The target is a DUF1491 family protein.

Target sequence: MSHTMRLTSSMWVAAYVRRCHVEGAYAVVTRRGSPEAGAVFVVLDRLDGTRTLFSQAPQALIPDGEVRDRLFIALDNVADAEAVKARMEREIKFDPDLWIVDVEDRNGRHFLELA

Starting binder sequence: GLEEMFAALRAILLYAVDNQFRDLPAFKRAIEEFRRRFPGISEETVRRARRFYDTGARAFSIRREDGEPIDPGPFIEYQRRKADTLIAALREFA

This is the structural model for those sequences.
Amino acid sequence: MSHTMRLTSSMWVAAYVRRCHVEGAYAVVTRRGSPEAGAVFVVLDRLDGTRTLFSQAPQALIPDGEVRDRLFIALDNVADAEAVKARMEREIKFDPDLWIVDVEDRNGRHFLELA
Amino acid sequence: GLEEMFAALRAILLYAVDNQFRDLPAFKRAIEEFRRRFPGISEETVRRARRFYDTGARAFSIRREDGEPIDPGPFIEYQRRKADTLIAALREFA
Repeated sequence: MSHTMRLTSSMWVAAYVRRCHVEGAYAVVTRRGSPEAGAVFVVLDRLDGTRTLFSQAPQALIPDGEVRDRLFIALDNVADAEAVKARMEREIKFDPDLWIVDVEDRNGRHFLELA
Repeated sequence: GLEEMFAALRAILLYAVDNQFRDLPAFKRAIEEFRRRFPGISEETVRRARRFYDTGARAFSIRREDGEPIDPGPFIEYQRRKADTLIAALREFA
């Protein structure tokens, strides 16, 4: 399937979930946000009690180079389910349009492009 | 004070919305001036302002690339309310 550099959030999330499944990692959308451009958060569950929360980096502030994929940053001090829940409740207050995707992989694979 | 800071930030965000996020250099200059005017401002506040800009700019960019005429008024008003939501949350957690 062709990939455009400016996918909507709904299209990007759908493609991301499919990629996870193709690679053998379970993924599910746990919160739907604004279809066009809602910021995406990804929760990686390593199935050992630890989790990593990734937030989408702001790309509009990058020079007018090509925007290829959404870039992500791992957030500090968020390492388990309770911390993820508390942080995401706070994030929703700042931006109710955000998306949350949960991914499970024992080897820590997340398939995200990191900033 | 704190209320003066929030009013200044709100003005920056609303100006960006009203210009449909078309002038990134102006936004960057406004944020730099804002940081100089309020040197005690948290990095979180600036980071959230930049994210607000990024999501809005992406949304308007996508709509323009579709080639479909879209009345921007309702979407501008939606984005203005998002700016107020962000300011309210920043005030709550200040």

All structures and binding outcomes described here come from computation, not measurement.

## Variant 1: E44D/Y78V

Predicted binding after E44D/Y78V remains comparable to that of the starting minibinder. On binder helix 3, the shorter D44 keeps the salt bridge to target R90. On helix 4, valine cannot make the hydrogen bond that Y78 donates to target D97, so that bond appears dispensable here. The start remains the running best.

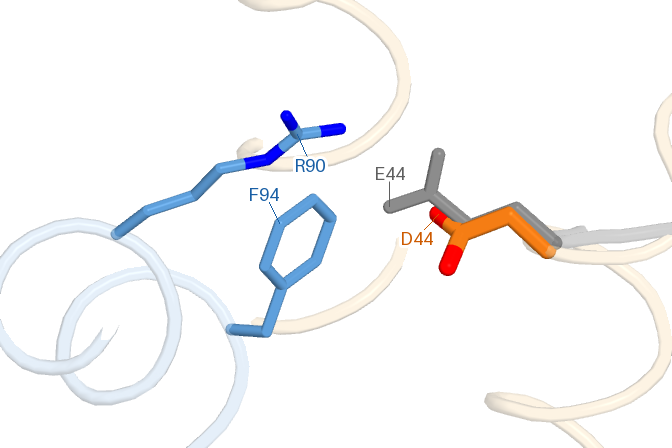
Binder E44D beside target R90 and F94, with the old side chain gray, the new one orange and target residues blue. These views use one predicted model apiece and draw its polar contacts as dashes; some don't hold up in repeat predictions, and the text doesn't count them.

## Variant 2: E44W/R63K

Following E44W/R63K, the modelled complex shows severely impaired binding. Before mutation, these helix 3 residues form salt bridges with target R90 and E36, respectively; afterwards the binder cannot be placed reliably. Lysine preserves the charge while tryptophan replaces an acid with a bulky ring, making E44W the likelier cause. Neither is kept.

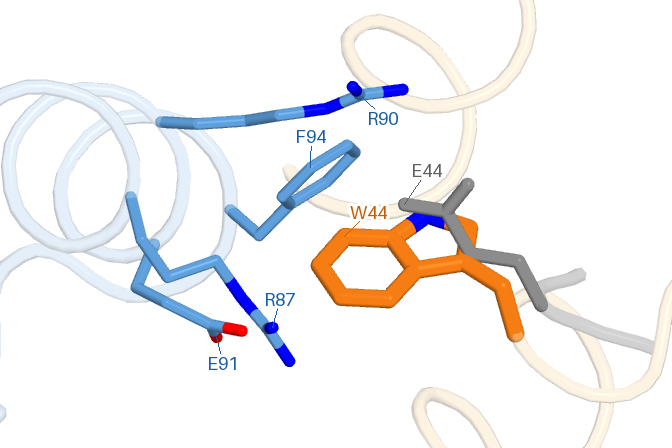
Binder E44W with target R87, R90, E91 and F94.

## Variant 3: I62K

I62K makes little difference to predicted binding. This helix 3 position stays against target T8, and lysine adds a hydrogen bond to the backbone of target R6. Meanwhile binder R58 loses its hydrogen bond to target Q59, perhaps offsetting the gain. I62 stays.

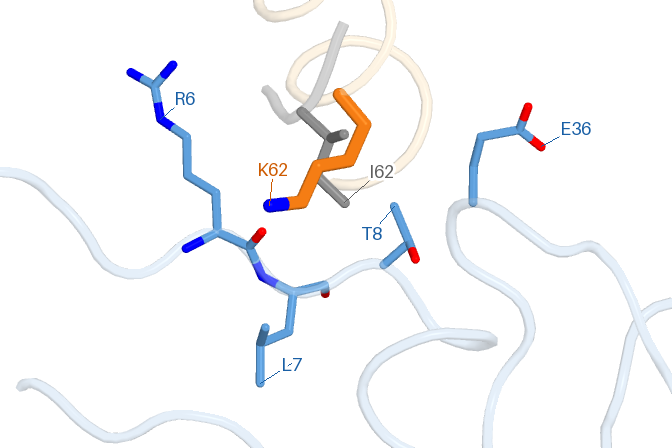
Binder I62K with target R6, L7, T8 and E36.

## Variant 4: L90A

Computed binding improves after L90A. On helix 4, leucine rests against target F94, whereas alanine only grazes it. Elsewhere, binder K28 meets target A60, binder E44 switches from target R90 to R87, binder R47 approaches that same R87, and the bond from binder R58 to target Q59 disappears. The smaller residue may let the helices settle differently, though the contacts offer no clear explanation. This becomes the running best.

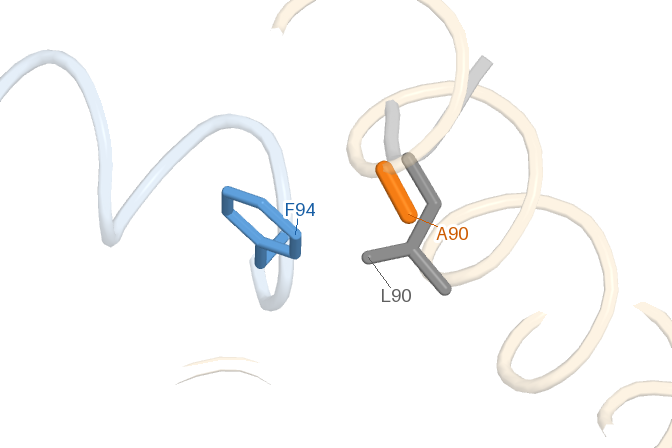
Binder L90A with target F94.

## Variant 5: R48A/T55S

With R48A/T55S, the complex shows improved predicted binding. On helix 3, R48 pairs with target E91 but lies near the positive target residues R87 and R90. Alanine plausibly relieves that repulsion while still touching target F94. S55 trades threonine's contact with target A39 for a hydrogen bond to the backbone of target A37. Binder E44 also returns from target R87 to R90 and reaches F94. Either mutation could be responsible, and both carry forward.

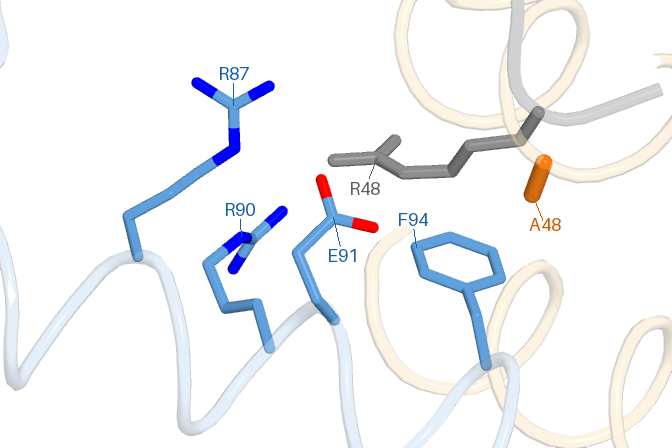
Binder R48A with target R87, R90, E91 and F94.

## Variant 6: E44W/S55L

E44W/S55L makes predicted binding much weaker, leaving no trustworthy arrangement of the complex. Tryptophan cannot replace the salt bridge from binder E44 to target R90, and leucine lacks the hydroxyl that S55 offers the backbone of target A37. E44W again accompanies a large loss, though it is not isolated. Both are dropped.

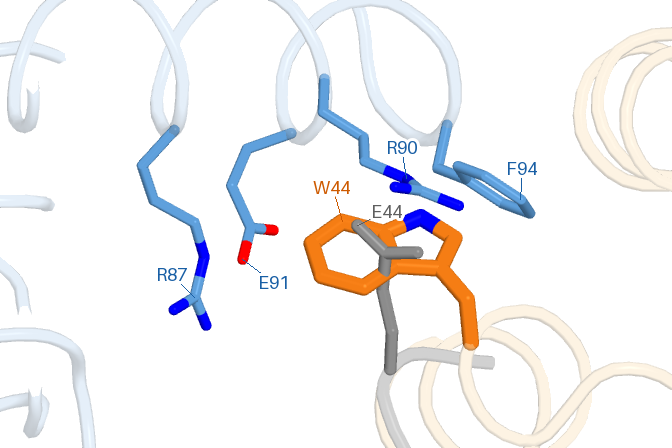
Binder E44W near target R87, R90, E91 and F94.

## Variant 7: S61Q/R63K

After S61Q/R63K, both on helix 3, modelled binding stays about level. Q61 touches target R6 where serine had hydrogen bonded to it, and K63 maintains the salt bridge to target E36. This tolerance of lysine points further to E44W as the problem in variant 2. The running best is unchanged.

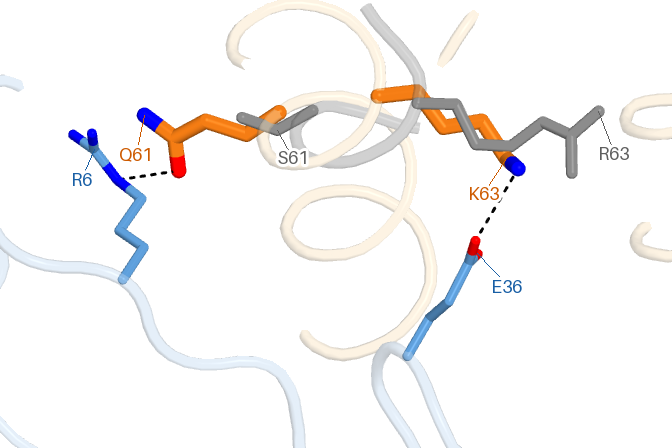
Binder S61Q and R63K with target R6 and E36.

## Variant 8: Y78F/K82Q

Following Y78F/K82Q, the complex shows greatly impaired predicted binding, and its geometry is uncertain. These helix 4 mutations remove the hydroxyl that bonds to target D97 and the positive charge that pairs with target D95 and D97. Since variant 1 tolerates losing the hydroxyl, the missing charge is the stronger suspect. Neither mutation carries forward.

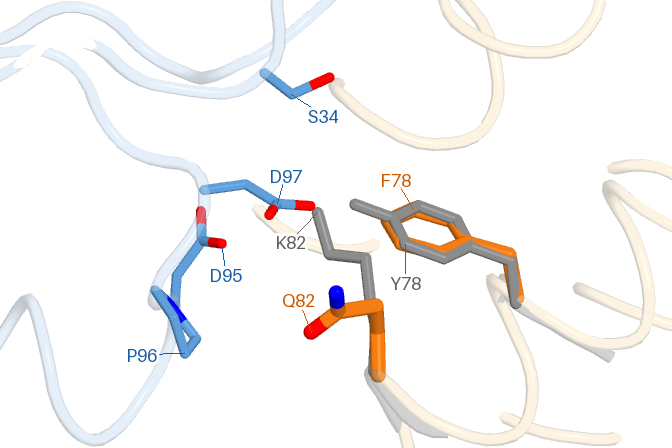
Binder Y78F/K82Q laid onto the earlier design's pose, with target S34, D95, P96 and D97.

## Variant 9: E44D/E65D

E44D/E65D leaves computed binding essentially the same. D44 retains both the salt bridge to target R90 and the contact with target F94. In a binder loop, D65 gives up glutamate's salt bridge to target R6 and touches target H3 instead. Binder L24 and R50 gain contacts with target A60 and L61, respectively. Either acid seems to serve at position 44, and the running best stands.

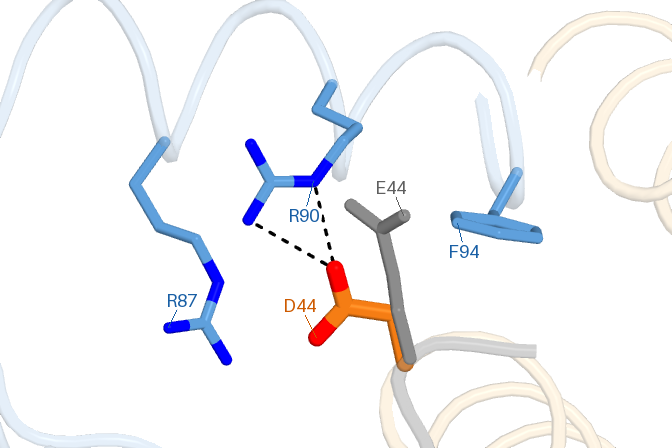
Binder E44D with target R87, R90 and F94.

## Variant 10: S55W/F93N

Predicted binding deteriorates sharply after S55W/F93N. W55 lies against target G38, A39 and Q56 but forfeits serine's bond to the backbone of target A37. On helix 4, F93 contacts target R90, K93 and F94, whereas the small, polar N93 just brushes F94. Crowding at the target loop, lost hydrophobic packing or both could explain the drop. Neither mutation is retained.

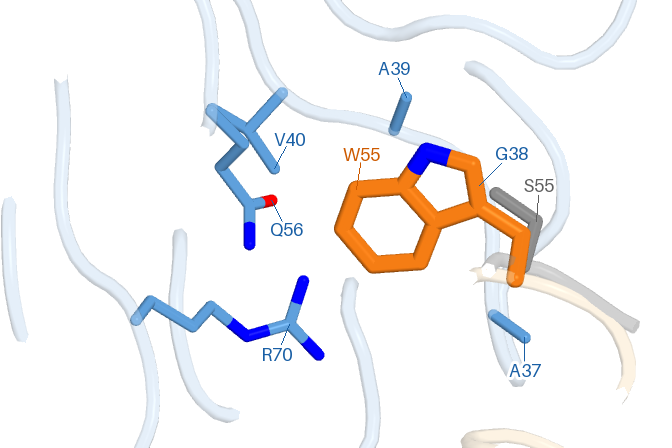
Binder S55W with target A37, G38, A39, V40, Q56 and R70.

## Variant 11: R58V/K82Y

With R58V/K82Y, the modelled complex shows far poorer binding and no dependable pose. On helix 3, R58 touches target A37 and R70 and forms a salt bridge with target D69, which valine cannot do. K82Y again removes the charge facing target D95 and D97. The result fits a need for K82, although R58V may contribute. Both are discarded.

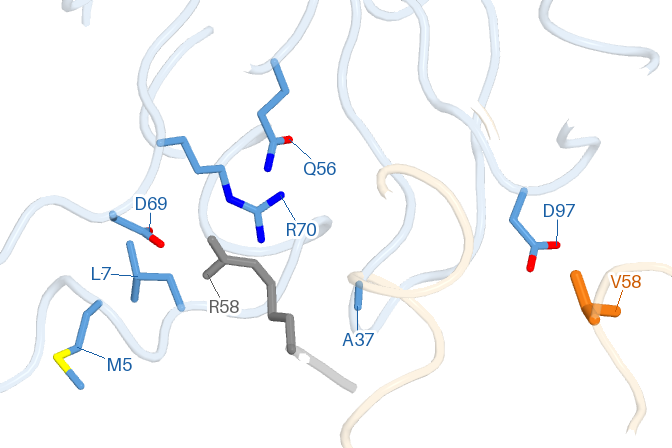
Binder R58V laid onto the earlier design's pose, with target residues including A37, D69 and R70.

## Variant 12: E92N

E92N makes predicted binding far weaker. On helix 4, glutamate forms a salt bridge with target K93, while the shorter, neutral asparagine finds no lasting partner. The binder shifts, separating its R58 from target A37 and breaking the salt bridge between its E65 and target R6. As this is a lone mutation, it suggests that the E92 charge pair helps hold the whole binder in position. E92 stays.

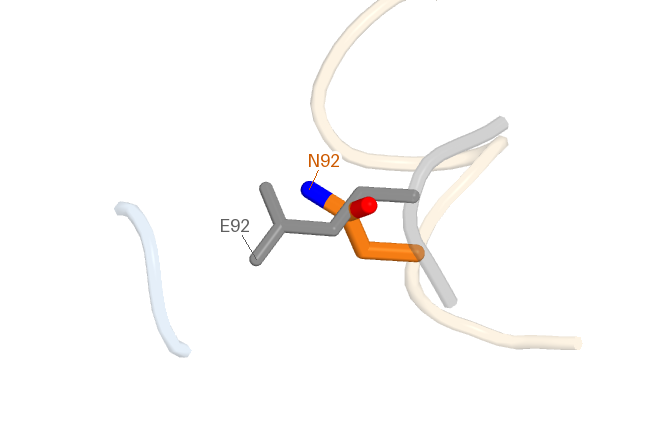
Binder E92N, with the old binder laid onto the new pose and no target residue close enough to draw.

## Variant 13: E44I/A89E

Computed binding falls steeply after E44I/A89E. I44 touches target R87 and F94 but cannot form the salt bridge to target R90. On helix 4, E89 contacts target K93 and F94 as alanine does, yet binder E92 loses its salt bridge to that lysine and binder F93 its contact with it. Binder E65 also loses its pairing with target R6. Removing the acid at 44 and disturbing the contacts around target K93 are both plausible causes. Neither mutation is kept.

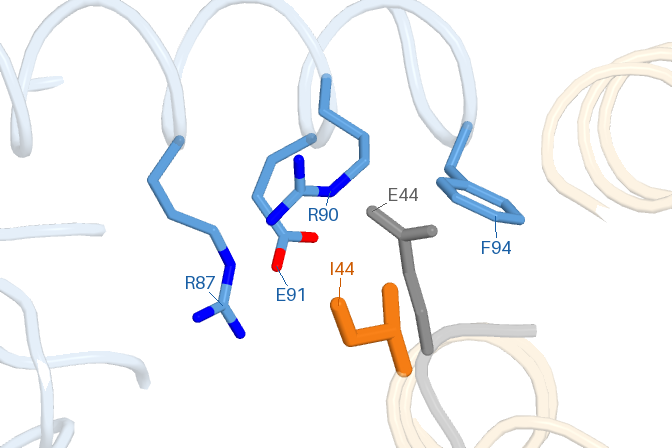
Binder E44I with target R87, R90, E91 and F94.

## Variant 14: R47L/R50Q

Following R47L/R50Q on helix 3, the complex shows improved predicted binding. R47 sits near the similarly charged target R87, whereas L47 makes a nonpolar contact with target P58. Q50 keeps arginine's contact with that proline. Binder E44 now pairs with target R87 as well as R90, and binder T45 takes over its contact with target F94. Reduced repulsion is a reasonable explanation, though the mutations are not tested separately. Both join the running best.

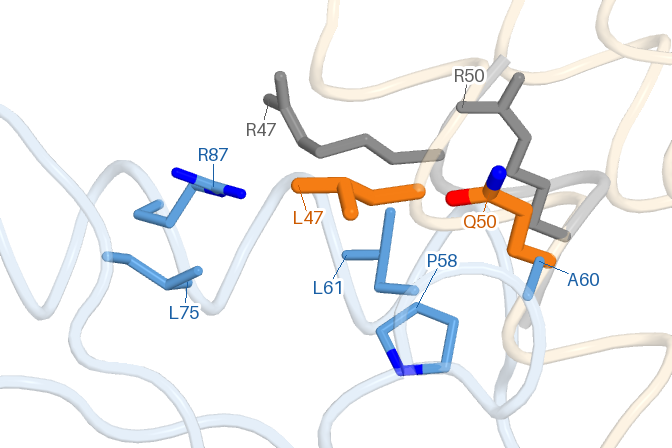
Binder R47L and R50Q with target P58, A60, L61, L75 and R87.

## Variant 15: A89T

A89T makes no appreciable difference to modelled binding. Threonine preserves the helix 4 contacts with target K93 and F94 and adds a hydrogen bond to that lysine's backbone. However, binder T45 and T85 lose touch with target F94 and P96, respectively, which may cancel any benefit. A89 stays.

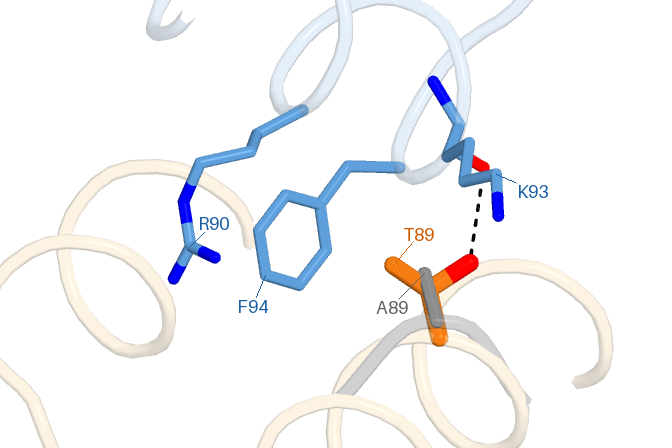
Binder A89T with target R90, K93 and F94.

## Variant 16: R58F/L86F

Predicted binding after R58F/L86F remains comparable. F58 gives up the salt bridge to target D69 but avoids arginine's repulsion from target R70, and lies against target R6, T8 and A37. On helix 4, F86 contacts target F94 as leucine does. Elsewhere, binder I62 leaves target T8, binder L24 meets target Q59, and binder E44 draws near target E91, another acid. Gains and losses seem to balance, and neither mutation is adopted.

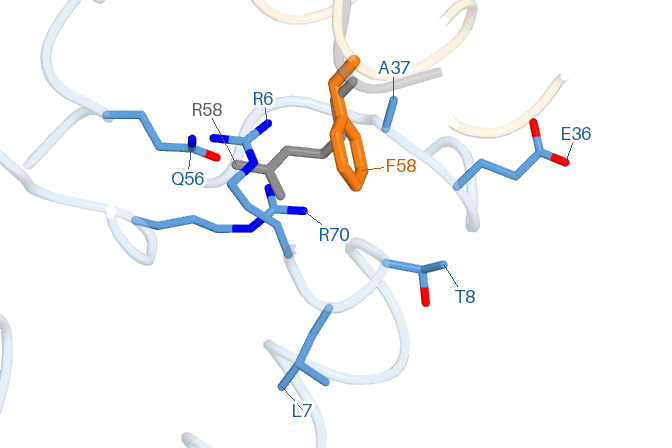
Binder R58F with target residues including R6, T8, A37 and R70.

## Overall best design

The best design is variant 14, which carries R47L/R48A/R50Q/T55S/L90A relative to the start. It is predicted to bind far better than the start, and its interface is modelled with confidence.

Final binder sequence: GLEEMFAALRAILLYAVDNQFRDLPAFKRAIEEFRRRFPGISEETVLAAQRFYDSGARAFSIRREDGEPIDPGPFIEYQRRKADTLIAAAREFA

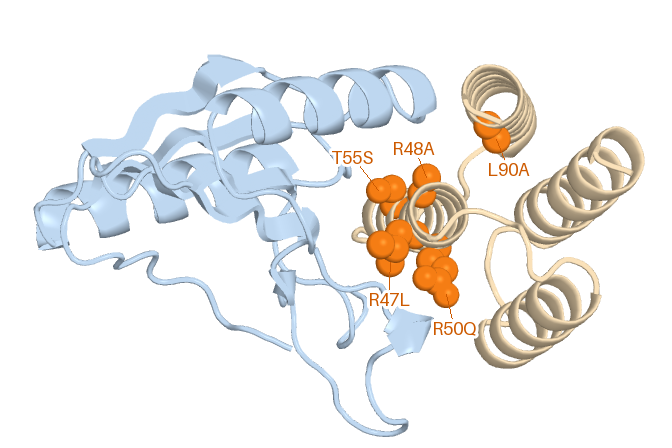
The whole final complex, with the target pale blue, the binder pale orange and side chains that differ from the start as orange spheres.

## What the target wants

The predictions favor matched charges along binder helices 3 and 4. The clearest case is binder E92 opposite target K93. Paired mutations also support an acid at binder position 44, facing target R87 and R90, and a lysine at 82, facing target D95 and D97. Either arginine or lysine at binder position 63 suits target E36.

Around target F94, the favored design supplies nonpolar surface from binder A48, L86, A89 and F93, with alanine preferred to leucine at 90. Binder L47 and Q50 lie against target P58, and the small, polar S55 bonds to the backbone of target A37. Binder R51 and D54 hydrogen bond to the target backbone at Q56 and Q59, respectively, although no variant tests them.

The predictions argue against arginines at binder positions 47 and 48 near target R87, hydrophobic replacements at 44, and neutral residues at 82 or 92. Bulky residues at 55, an acid at 89 and a small polar residue at 93 are also suspect. Of these warnings, only the one at 92 rests on an isolated mutation. Adding a hydrogen bond at binder position 62 or 89 is not enough to improve predicted binding.